# A nanobody against Bacillales inositol-1-monophosphatase

A loop histidine stands out at this site on inositol-1-monophosphatase from Bacillales, beside helices that mix hydrophobic and charged side chains. All structures and binding outcomes here come from computation, not experiment.

Target: MRNPEIKEWGMLAKQCALGAGKLIEEMLAHPLEVMYKSSASDLVTSVDRAVEQLVIDKIMKAYPDHGILGEEGLIACKPDEFDTVWMVDPIDGTTNFVHQQQNYCISIAVYHKGVCEVGVVYDPTREEMFYAERGGGAFLNDEPLQVKRNKEMKEALLSTSLFWNRRAMKSGLSEKMQHLAHRSRGIRVYGVAALELAYVAAGRLDAYISLNLNPWDYGAGRLLVEEAGCMISALDGTDLPFAERSSILAANPNLYNFLLEFLMERPL

Starting nanobody: EVQLQASGGGLVQAGGSLRLSCAASRSLDDFVIYGWYRQAPGKQRELVASILFFGLTGYPDSVKGRFAISRDNAENTVYLQMNSLKPEDTAVYYCNTIDFNIQKFWGQGTQVTVSS

Folding the sequences together gives this model.
């Protein structure tokens, strides 16, 4: 074992994700029809903030000198001022949460000195805990994830939402997504970046392509992808930044080089 | 440990009003959900009002428009304003809260009796 604190951070991250899932279920057990009638936006905001507060409280109790960068921003964080930073997306997939009450997740990553050491993506509806430690592998509910090394493009299942993205339309990426759809087994769009990355790590998807994600959207998923033996980078092949927005290309290792080269070609 | 003290029950004629109070022993900001429940003899306890952490309120159809839940952070108190009371509102009323660790706390009941 490398650093015993990484194991402790991982245990706390899992506890936070499980606690978040239970809190969401408890909040949804109240009269949803009345709450929806009042405002679906108010409901999402209330649950997001409650989950982020729960996670902040648990982390700060154990590690008062860590930074927390969350989507709701309930605590101020300048990530460069901390050795250890937790990146928290309390509910990734808020549209799905409102409309379906499923197909959303909690995403928690722990960075130490700019390196992602722990990643958790938890789907509370399916009770699926995706977990990784750097150098320790990737897991779904404690079962190791193994990449399949015989995947070909014509058999690939891809995920992207770039068909309607305004930047993708202007740059020609939307048309490239149409060509990839034709050359592959198909496209799936889940609308949940952290879960789509976890699905690449699990082999449920063979690639995920996105233009502009926040660090709390990709932090945990990037580690899952890496530790499962898959490849991840920005769309230009550069390493993902610390605590900044980035594009994402995550793919099965048999597909990554082709996808990277195809995406970097001049517009069709 | 969390203490909840419910009060304000009593006897009232149909069409009347009552305001129930639930005083908490800690800041209301320590909790994610406050609820008022009621239980009539021989019936199951039912939720009649809830208020979430950021002020979003919820009511079942049976009391919507007649009951209003509110909170006063300065007094650490949650209120249930009950208007246009009906005999079928007769029950023991309980307040409850849930913290961010999903621990649930209940107050003692207060009797509300609505006469014809």
């Amino acid at each position: 074992m490398r650093n015993p604190e990484i194991k402790e951070w991982g245990m706390l991250a899992k506890q936070c994700a499980l606690g978040a899932g239970k809190l969401i279920e408890e909040m949804l057990a109240h009269p949803l029809e009345v709450m929806y009638k009042s405002s679906a936006s108010d409901l999402v905001t209330s649950v997001d903030r409650a989950v982020e507060q729960l996670v902040i409280d648990k982390i700060m109790k154990a590690y008062p000198d860590h930074g927390i960068l969350g989507e709701e921003g309930l605590i101020a964080c300048k990530p460069d001022e901390f050795d250890t930073v937790w990146m928290v997306d309390p509910i990734d997939g808020t549209t799905n949460f409102v409309h379906q009450q499923q197909n959303y997740c909690i995403s928690i990553a722990v960075y130490h000195k700019g390196v992602c050491e722990v990643g958790v993506v938890y789907d509370p509806t399916r009770e699926e805990m995706f977990y990784a430690e750097r150098g320790g592998g990737a897991f779904l509910n404690d079962e190791p994830l193994q990449v399949k090394r015989n995947k070909e493009m014509k058999e690939a299942l891809l995920s992207t939402s770039l068909f309607w993205n305004r930047r993708a339309m202007k740059s020609g990426l939307s048309e490239k997504m149409q060509h990839l759809a034709h050359r592959s087994r198909g496209i799936r769009v889940y609308g949940v970046a952290a879960l789509e990355l976890a699905y690449v790590a699990a082999g449920r998807l063979d690639a995920y392509i996105s233009l502009n994600l926040n660090p709390w959207d990709y932090g945990a998923g990037r580690l899952l992808v890496e530790e499962a033996g898959c490849m991840i980078s920005a769309l230009d092949g550069t390493d993902l930044p610390f605590a900044e927005r980035s594009s994402i290309l995550a793919a099965n290792p048999n597909l990554y080089n082709f996808l990277l080269e195809f995406l970097m070609e001049r517009p069709l | 440990e969390v203490q909840l003290q419910a009060s304000g029950g009593g006897l009232v004629q149909a069409g009347g009003s009552l305001r129930l109070s639930c005083a908490a022993s800690r800041s209301l900001d320590d909790f994610v959900i406050y609820g008022w429940y009621r239980q009539a003899p021989g019936k199951q306890r039912e939720l009649v009002a809830s208020i979430l952490f950021f002020g979003l309120t919820g009511y079942p159809d049976s009391v919507k428009g007649r009951f209003a839940i509110s909170r006063d952070n300065a007094e650490n108190t949650v209120y249930l304003q009950m208007n246009s009371l009906k005999p079928e509102d007769t029950a023991v009323y309980y307040c409850n809260t849930i913290d961010f660790n999903i621990q649930k706390f209940w107050g003692q009941g207060t009797q509300v009796t609505v006469s014809s």

Numbering is sequential along each chain, not an antibody scheme. Substituted residues belong to the binder, and the partners they touch belong to the target. Each step is compared with the parent, the best design so far.

## Step 1: I102V

Ile102 in CDR3 rests against Lys22 and Leu23. With valine, the modelled interface improves, and this becomes the parent. Val102 keeps both partners and adds Glu26, while binder Leu56 gains a backbone hydrogen bond to Tyr36. A shorter hydrophobic branch may sit more easily against this helix.

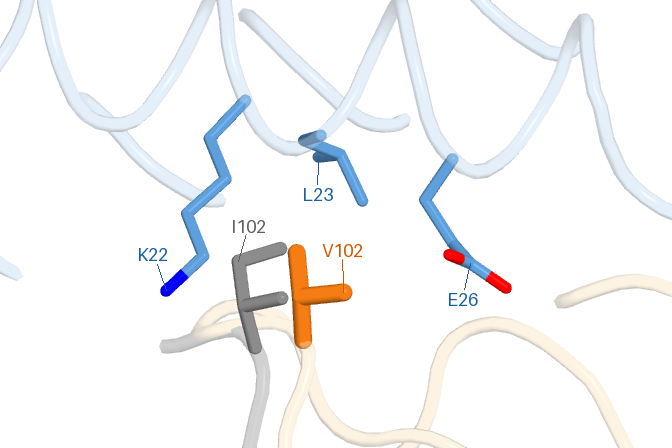
I102V beside target Lys22, Leu23 and Glu26, with the old side chain gray, the new one orange and the target blue. These views use one predicted model apiece and draw its polar contacts as dashes; the text counts only contacts that most of the models share.

## Step 2: V32N, F53Q and L56H

Val32 in CDR1 touches Leu23 and Met27; in CDR2, Phe53 meets Gln53, and Leu56 meets Tyr36 and Asp42. The modelled interface deteriorates sharply. Asn32 only grazes the target, the new glutamine has no stable partner, and His56 trades Tyr36 for Leu43. Lost hydrophobic contact is a likely cause.

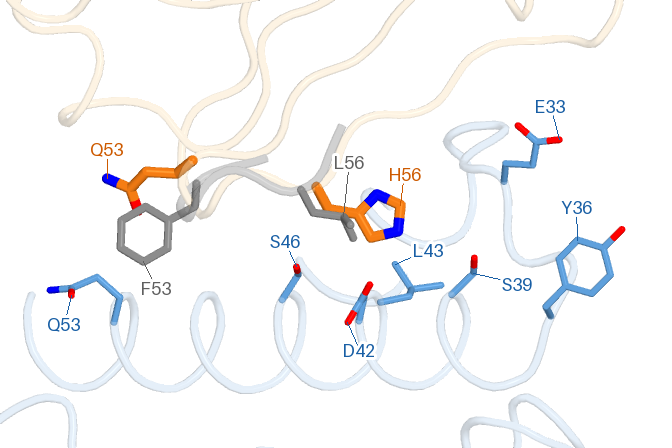
L56H and F53Q near target Tyr36, Asp42, Leu43 and Gln53.

## Step 3: Y34M and L52F

Tyr34 in CDR1 has no lasting target contact, while Leu52 in CDR2 touches Met27 and Tyr36. The pair improves the modelled interface and is kept. Met34 also lacks a partner, but Phe52 spans Met27, His30, Leu43 and Ser46. The broader ring plausibly offsets the loss of the hydrogen bond to Tyr36, though neither substitution is tested alone.

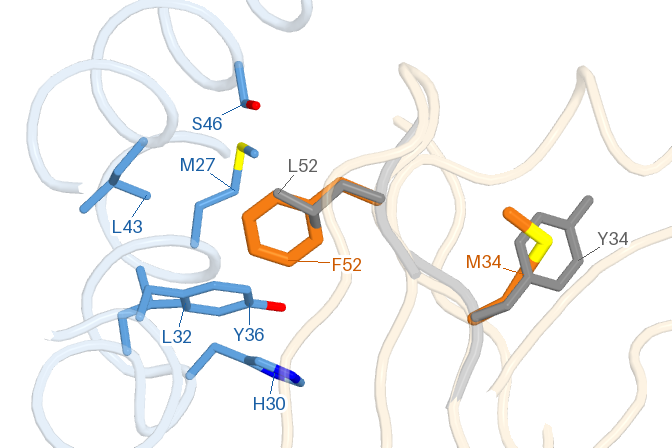
L52F and Y34M with target Met27, His30, Leu43 and Ser46.

## Step 4: I33S and V102N

Ile33 in CDR1 lies against Met27 and His30, and Val102 against Lys22, Leu23 and Glu26. A steep deterioration of the modelled interface follows, with no reliable placement of the binder. Polar replacements probably cover these largely nonpolar patches poorly.

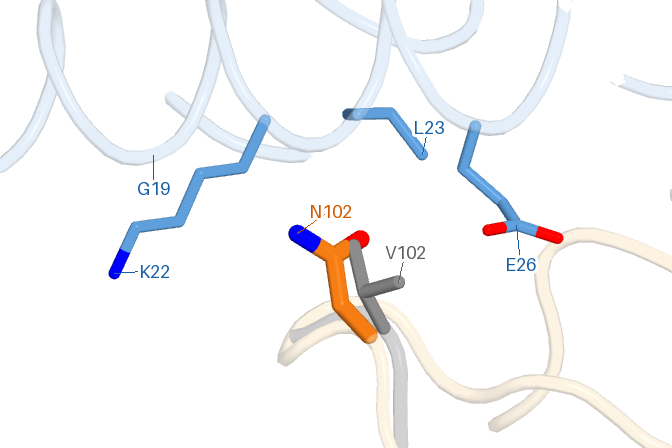
V102N laid onto the parent's pose, near target Lys22, Leu23 and Glu26.

## Step 5: G58N and F100E

Gly58 in CDR2 brushes Met35, and Phe100 in CDR3 covers Ala50, Gln53 and Leu54. Here the modelled interface deteriorates greatly, and the pose becomes uncertain. Glutamate would put charge on a hydrophobic patch near target Asp57, although Asn58 may also contribute.

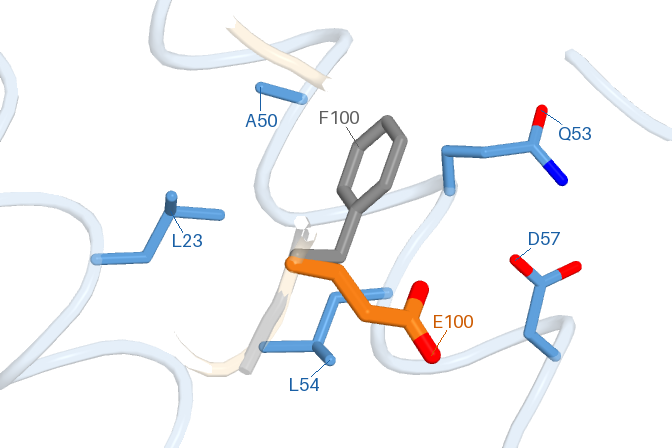
F100E laid onto the parent's pose, near target Ala50, Gln53, Leu54 and Asp57.

## Step 6: I33L and G58N

Ile33 bridges Met27 and His30, while Gly58 skims Met35. The modelled interface deteriorates markedly. Leu33 keeps only His30, and binder Phe52 loses that histidine. Asn58 touches Leu32 and hydrogen-bonds to the backbone of Pro31 and Glu33, but these gains apparently cannot repay the disturbed fit.

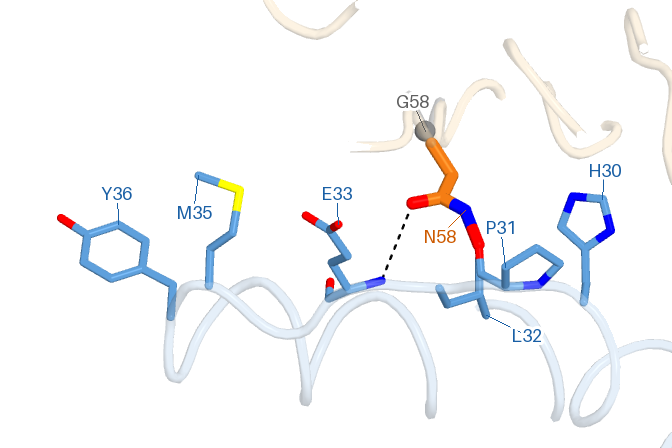
G58N beside target Pro31, Leu32 and Glu33.

## Step 7: F54D and T57I

In CDR2, Phe54 leans on Arg49 and Thr57 has no consistent partner. The modelled interface improves, so both carry forward. Asp54 hydrogen-bonds to Ser46, Ile57 lightly touches Met35 and Ser38, and the binder's framework Lys64 reaches Tyr36. A carboxylate suits the serine hydroxyl, which may explain part of the gain.

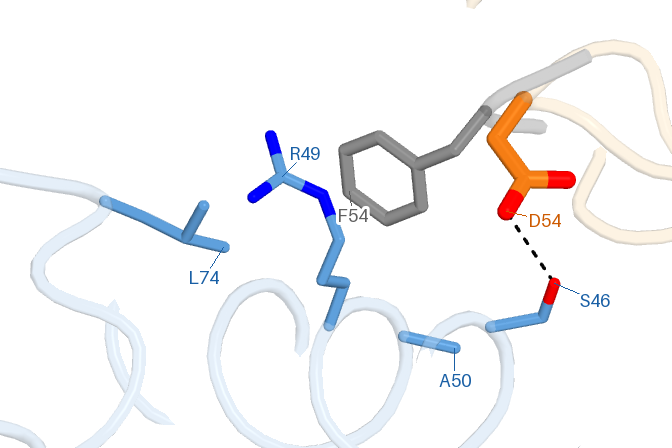
F54D with target Ser46, Arg49 and Ala50.

## Step 8: I33N, F52E and Y59W

Ile33 and Phe52 share Met27 and His30, with Phe52 also reaching Leu43 and Ser46; Tyr59 in CDR2 grazes Val34. These substitutions bring a severe deterioration of the modelled interface, and no dependable pose emerges. An amide and a charge likely make poor cover for methionine.

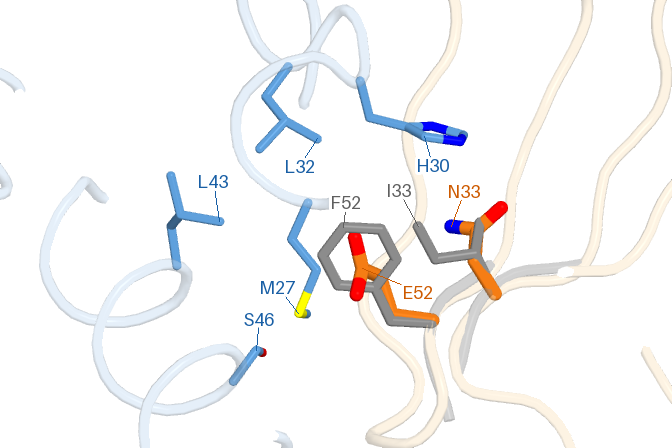
F52E and I33N laid onto the parent's pose, near target Met27, His30 and Leu43.

## Step 9: I57L, I98L and F100Y

Ile57 skims Met35 and Ser38; in CDR3, Ile98 touches Glu26 and Phe100 covers Ala50 and Gln53. Together the substitutions improve the modelled interface, giving a new parent. Leu98 and Tyr100 keep those partners, and Leu57 forms a backbone-to-backbone hydrogen bond with Glu33. Neighbouring contacts also rearrange, so the gain may reflect a better-seated CDR2.

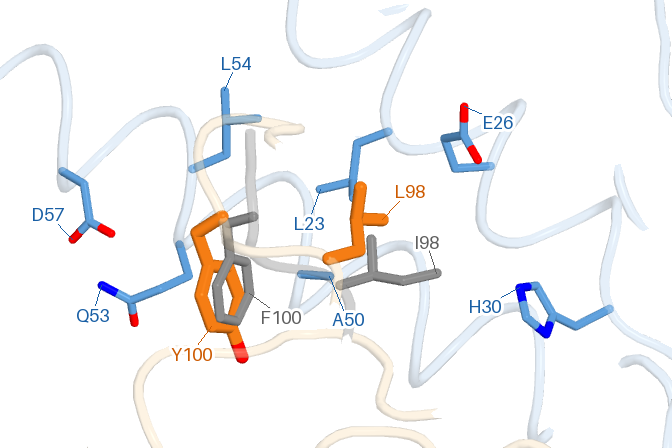
F100Y and I98L with target Glu26, Ala50 and Gln53.

## Step 10: V32W, I33K and G55Y

Val32 and Ile33 together cover Leu23, Met27 and His30, while Gly55 in CDR2 has no regular partner. The modelled interface deteriorates heavily. The binder moves elsewhere: Trp32 meets Phe258, Glu261 and Phe262, Lys33 forms a salt bridge with Glu265, and Tyr55 touches His179. The original site probably cannot accommodate this bulk and charge.

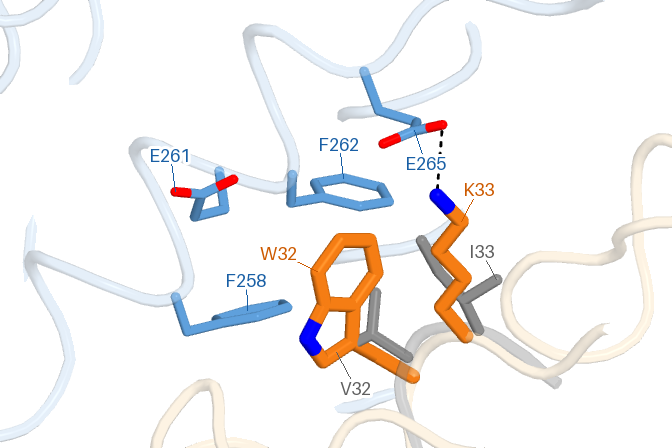
V32W and I33K, with the parent laid onto the new pose, near target Phe258, Glu261, Phe262 and Glu265.

## Step 11: F53V and D54N

Phe53 lies across Ser46, Arg49 and Ala50, and Asp54 hydrogen-bonds to Ser46. This time the modelled interface deteriorates. Val53 scarcely reaches Ser46, and Asn54 bonds to the backbone of Asp42 instead. Losing either the ring's reach or the serine bond could be responsible.

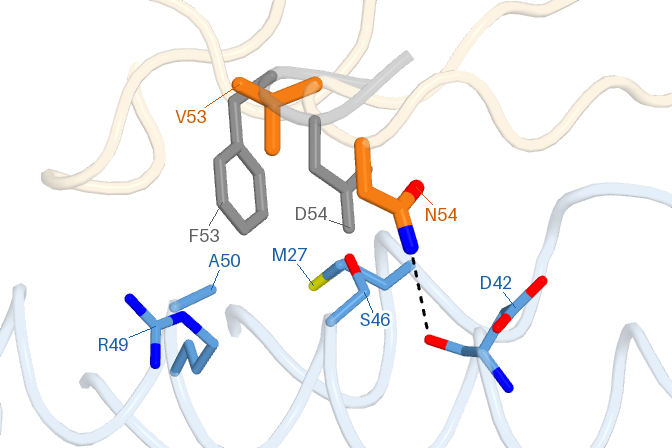
F53V and D54N near target Asp42, Ser46, Arg49 and Ala50.

## Step 12: V32N and G58W

Val32 sits against Leu23 and Met27, and Gly58 brushes Pro31 and Glu33. The modelled interface deteriorates drastically, leaving the binder without a trustworthy position. Asparagine likely suits the hydrophobic pair poorly, and tryptophan may crowd the target loop.

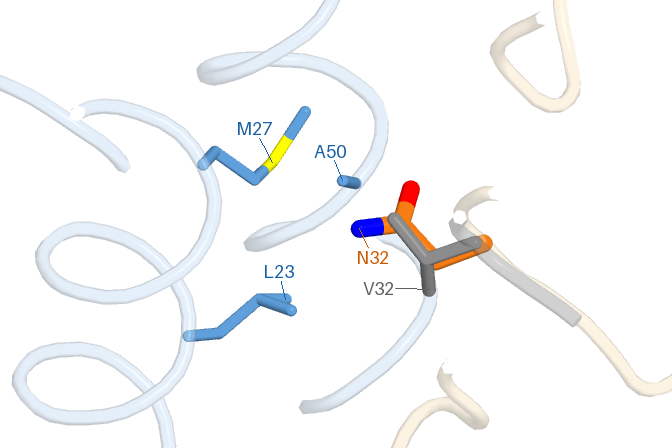
V32N with target Leu23, Met27 and Ala50.

## Step 13: S50N and V102A

Ser50 in CDR2 hydrogen-bonds to His30, and Val102 touches Lys22 and Leu23. With both replaced, the modelled interface deteriorates. Ala102 keeps its partners, but Asn50 only grazes His30 and Tyr36. The binder's Tyr37 now bonds to His30, while its Phe52 loses that residue, suggesting a disrupted fit around the histidine.

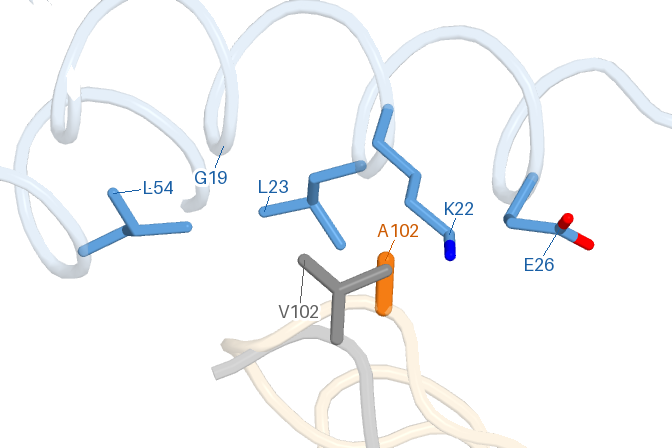
V102A beside target Lys22, Leu23 and Glu26.

## Step 14: F52S and L56H

Phe52 covers Met27 and His30, and Leu56 nestles among Leu32, Tyr36 and Leu43. The result is a large deterioration of the modelled interface. The pose shifts: Ser52 just brushes Met35 and Tyr36, His56 meets Tyr36 and Asp42, and the hydrogen bond to target Lys58 disappears. Both hydrophobic side chains may have helped hold the pose.

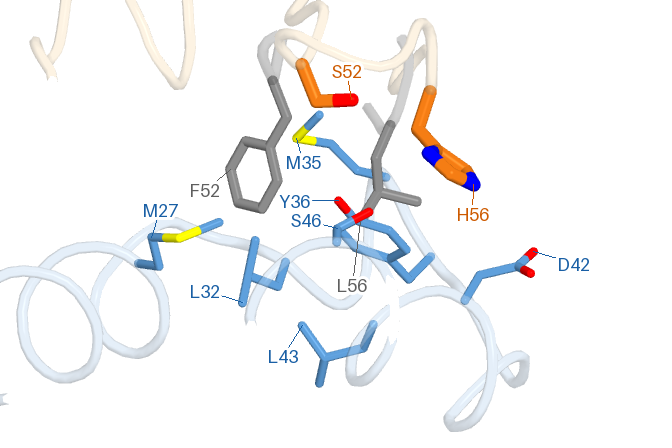
L56H and F52S near target Met27, Met35, Tyr36 and Asp42.

## Step 15: L56T, L98Y and N101H

Leu56 touches Leu32, Tyr36 and Leu43; in CDR3, Leu98 meets Glu26 and Asn101 hydrogen-bonds to Lys58. The modelled interface deteriorates substantially. Thr56 bonds to Ser46 but keeps only Leu32 of its old partners. Tyr98 still meets Glu26, and His101 touches Lys58 without the bond. Thinner hydrophobic contact and that missing bond are plausible causes.

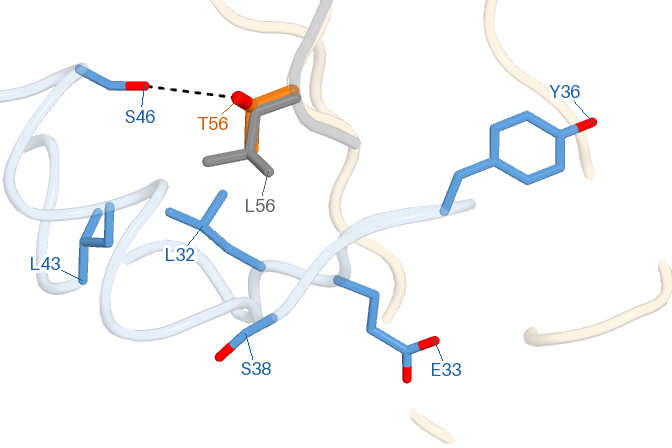
L56T with target Leu32, Tyr36, Leu43 and Ser46.

## The resulting design

The best design comes from step 9 and carries Y34M, L52F, F54D, T57L, I98L, F100Y and I102V. Its modelled interface is confident and greatly improved over the start.

Final nanobody: EVQLQASGGGLVQAGGSLRLSCAASRSLDDFVIMGWYRQAPGKQRELVASIFFDGLLGYPDSVKGRFAISRDNAENTVYLQMNSLKPEDTAVYYCNTLDYNVQKFWGQGTQVTVSS

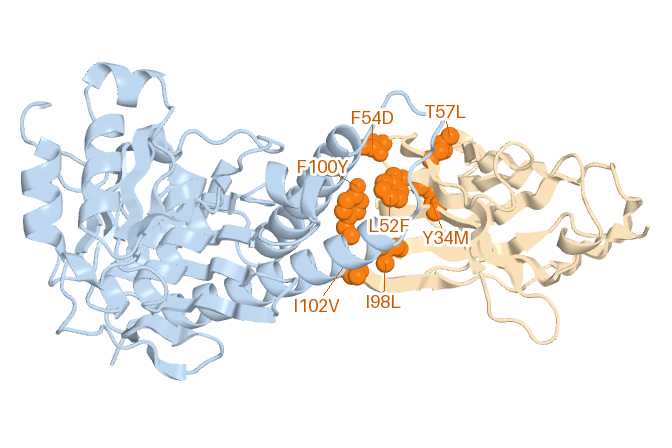
The final complex, with the target pale blue, the binder pale orange and side chains that differ from the start as orange spheres.

## What this target wants

The predictions favor hydrophobic cover for target Leu23, Met27 and His30, supplied by binder Val32, Ile33, Phe52 and the compact Val102. They also favor leucine at binder position 56, among target Leu32, Tyr36 and Leu43, and aromatic rings at binder positions 53 and 100, flanking target Ala50.

The favored polar contacts link binder Ser50 to His30, Asp54 to Ser46, Asn101 to Lys58 and Lys104 to Glu26, with a backbone bond from Leu57 to Glu33.

The predictions argue against polar or charged replacements at binder positions 32, 33, 52, 56 and 100, and against enlarging binder Gly58. Only I102V is tested alone, so the other preferences are inferred from combinations.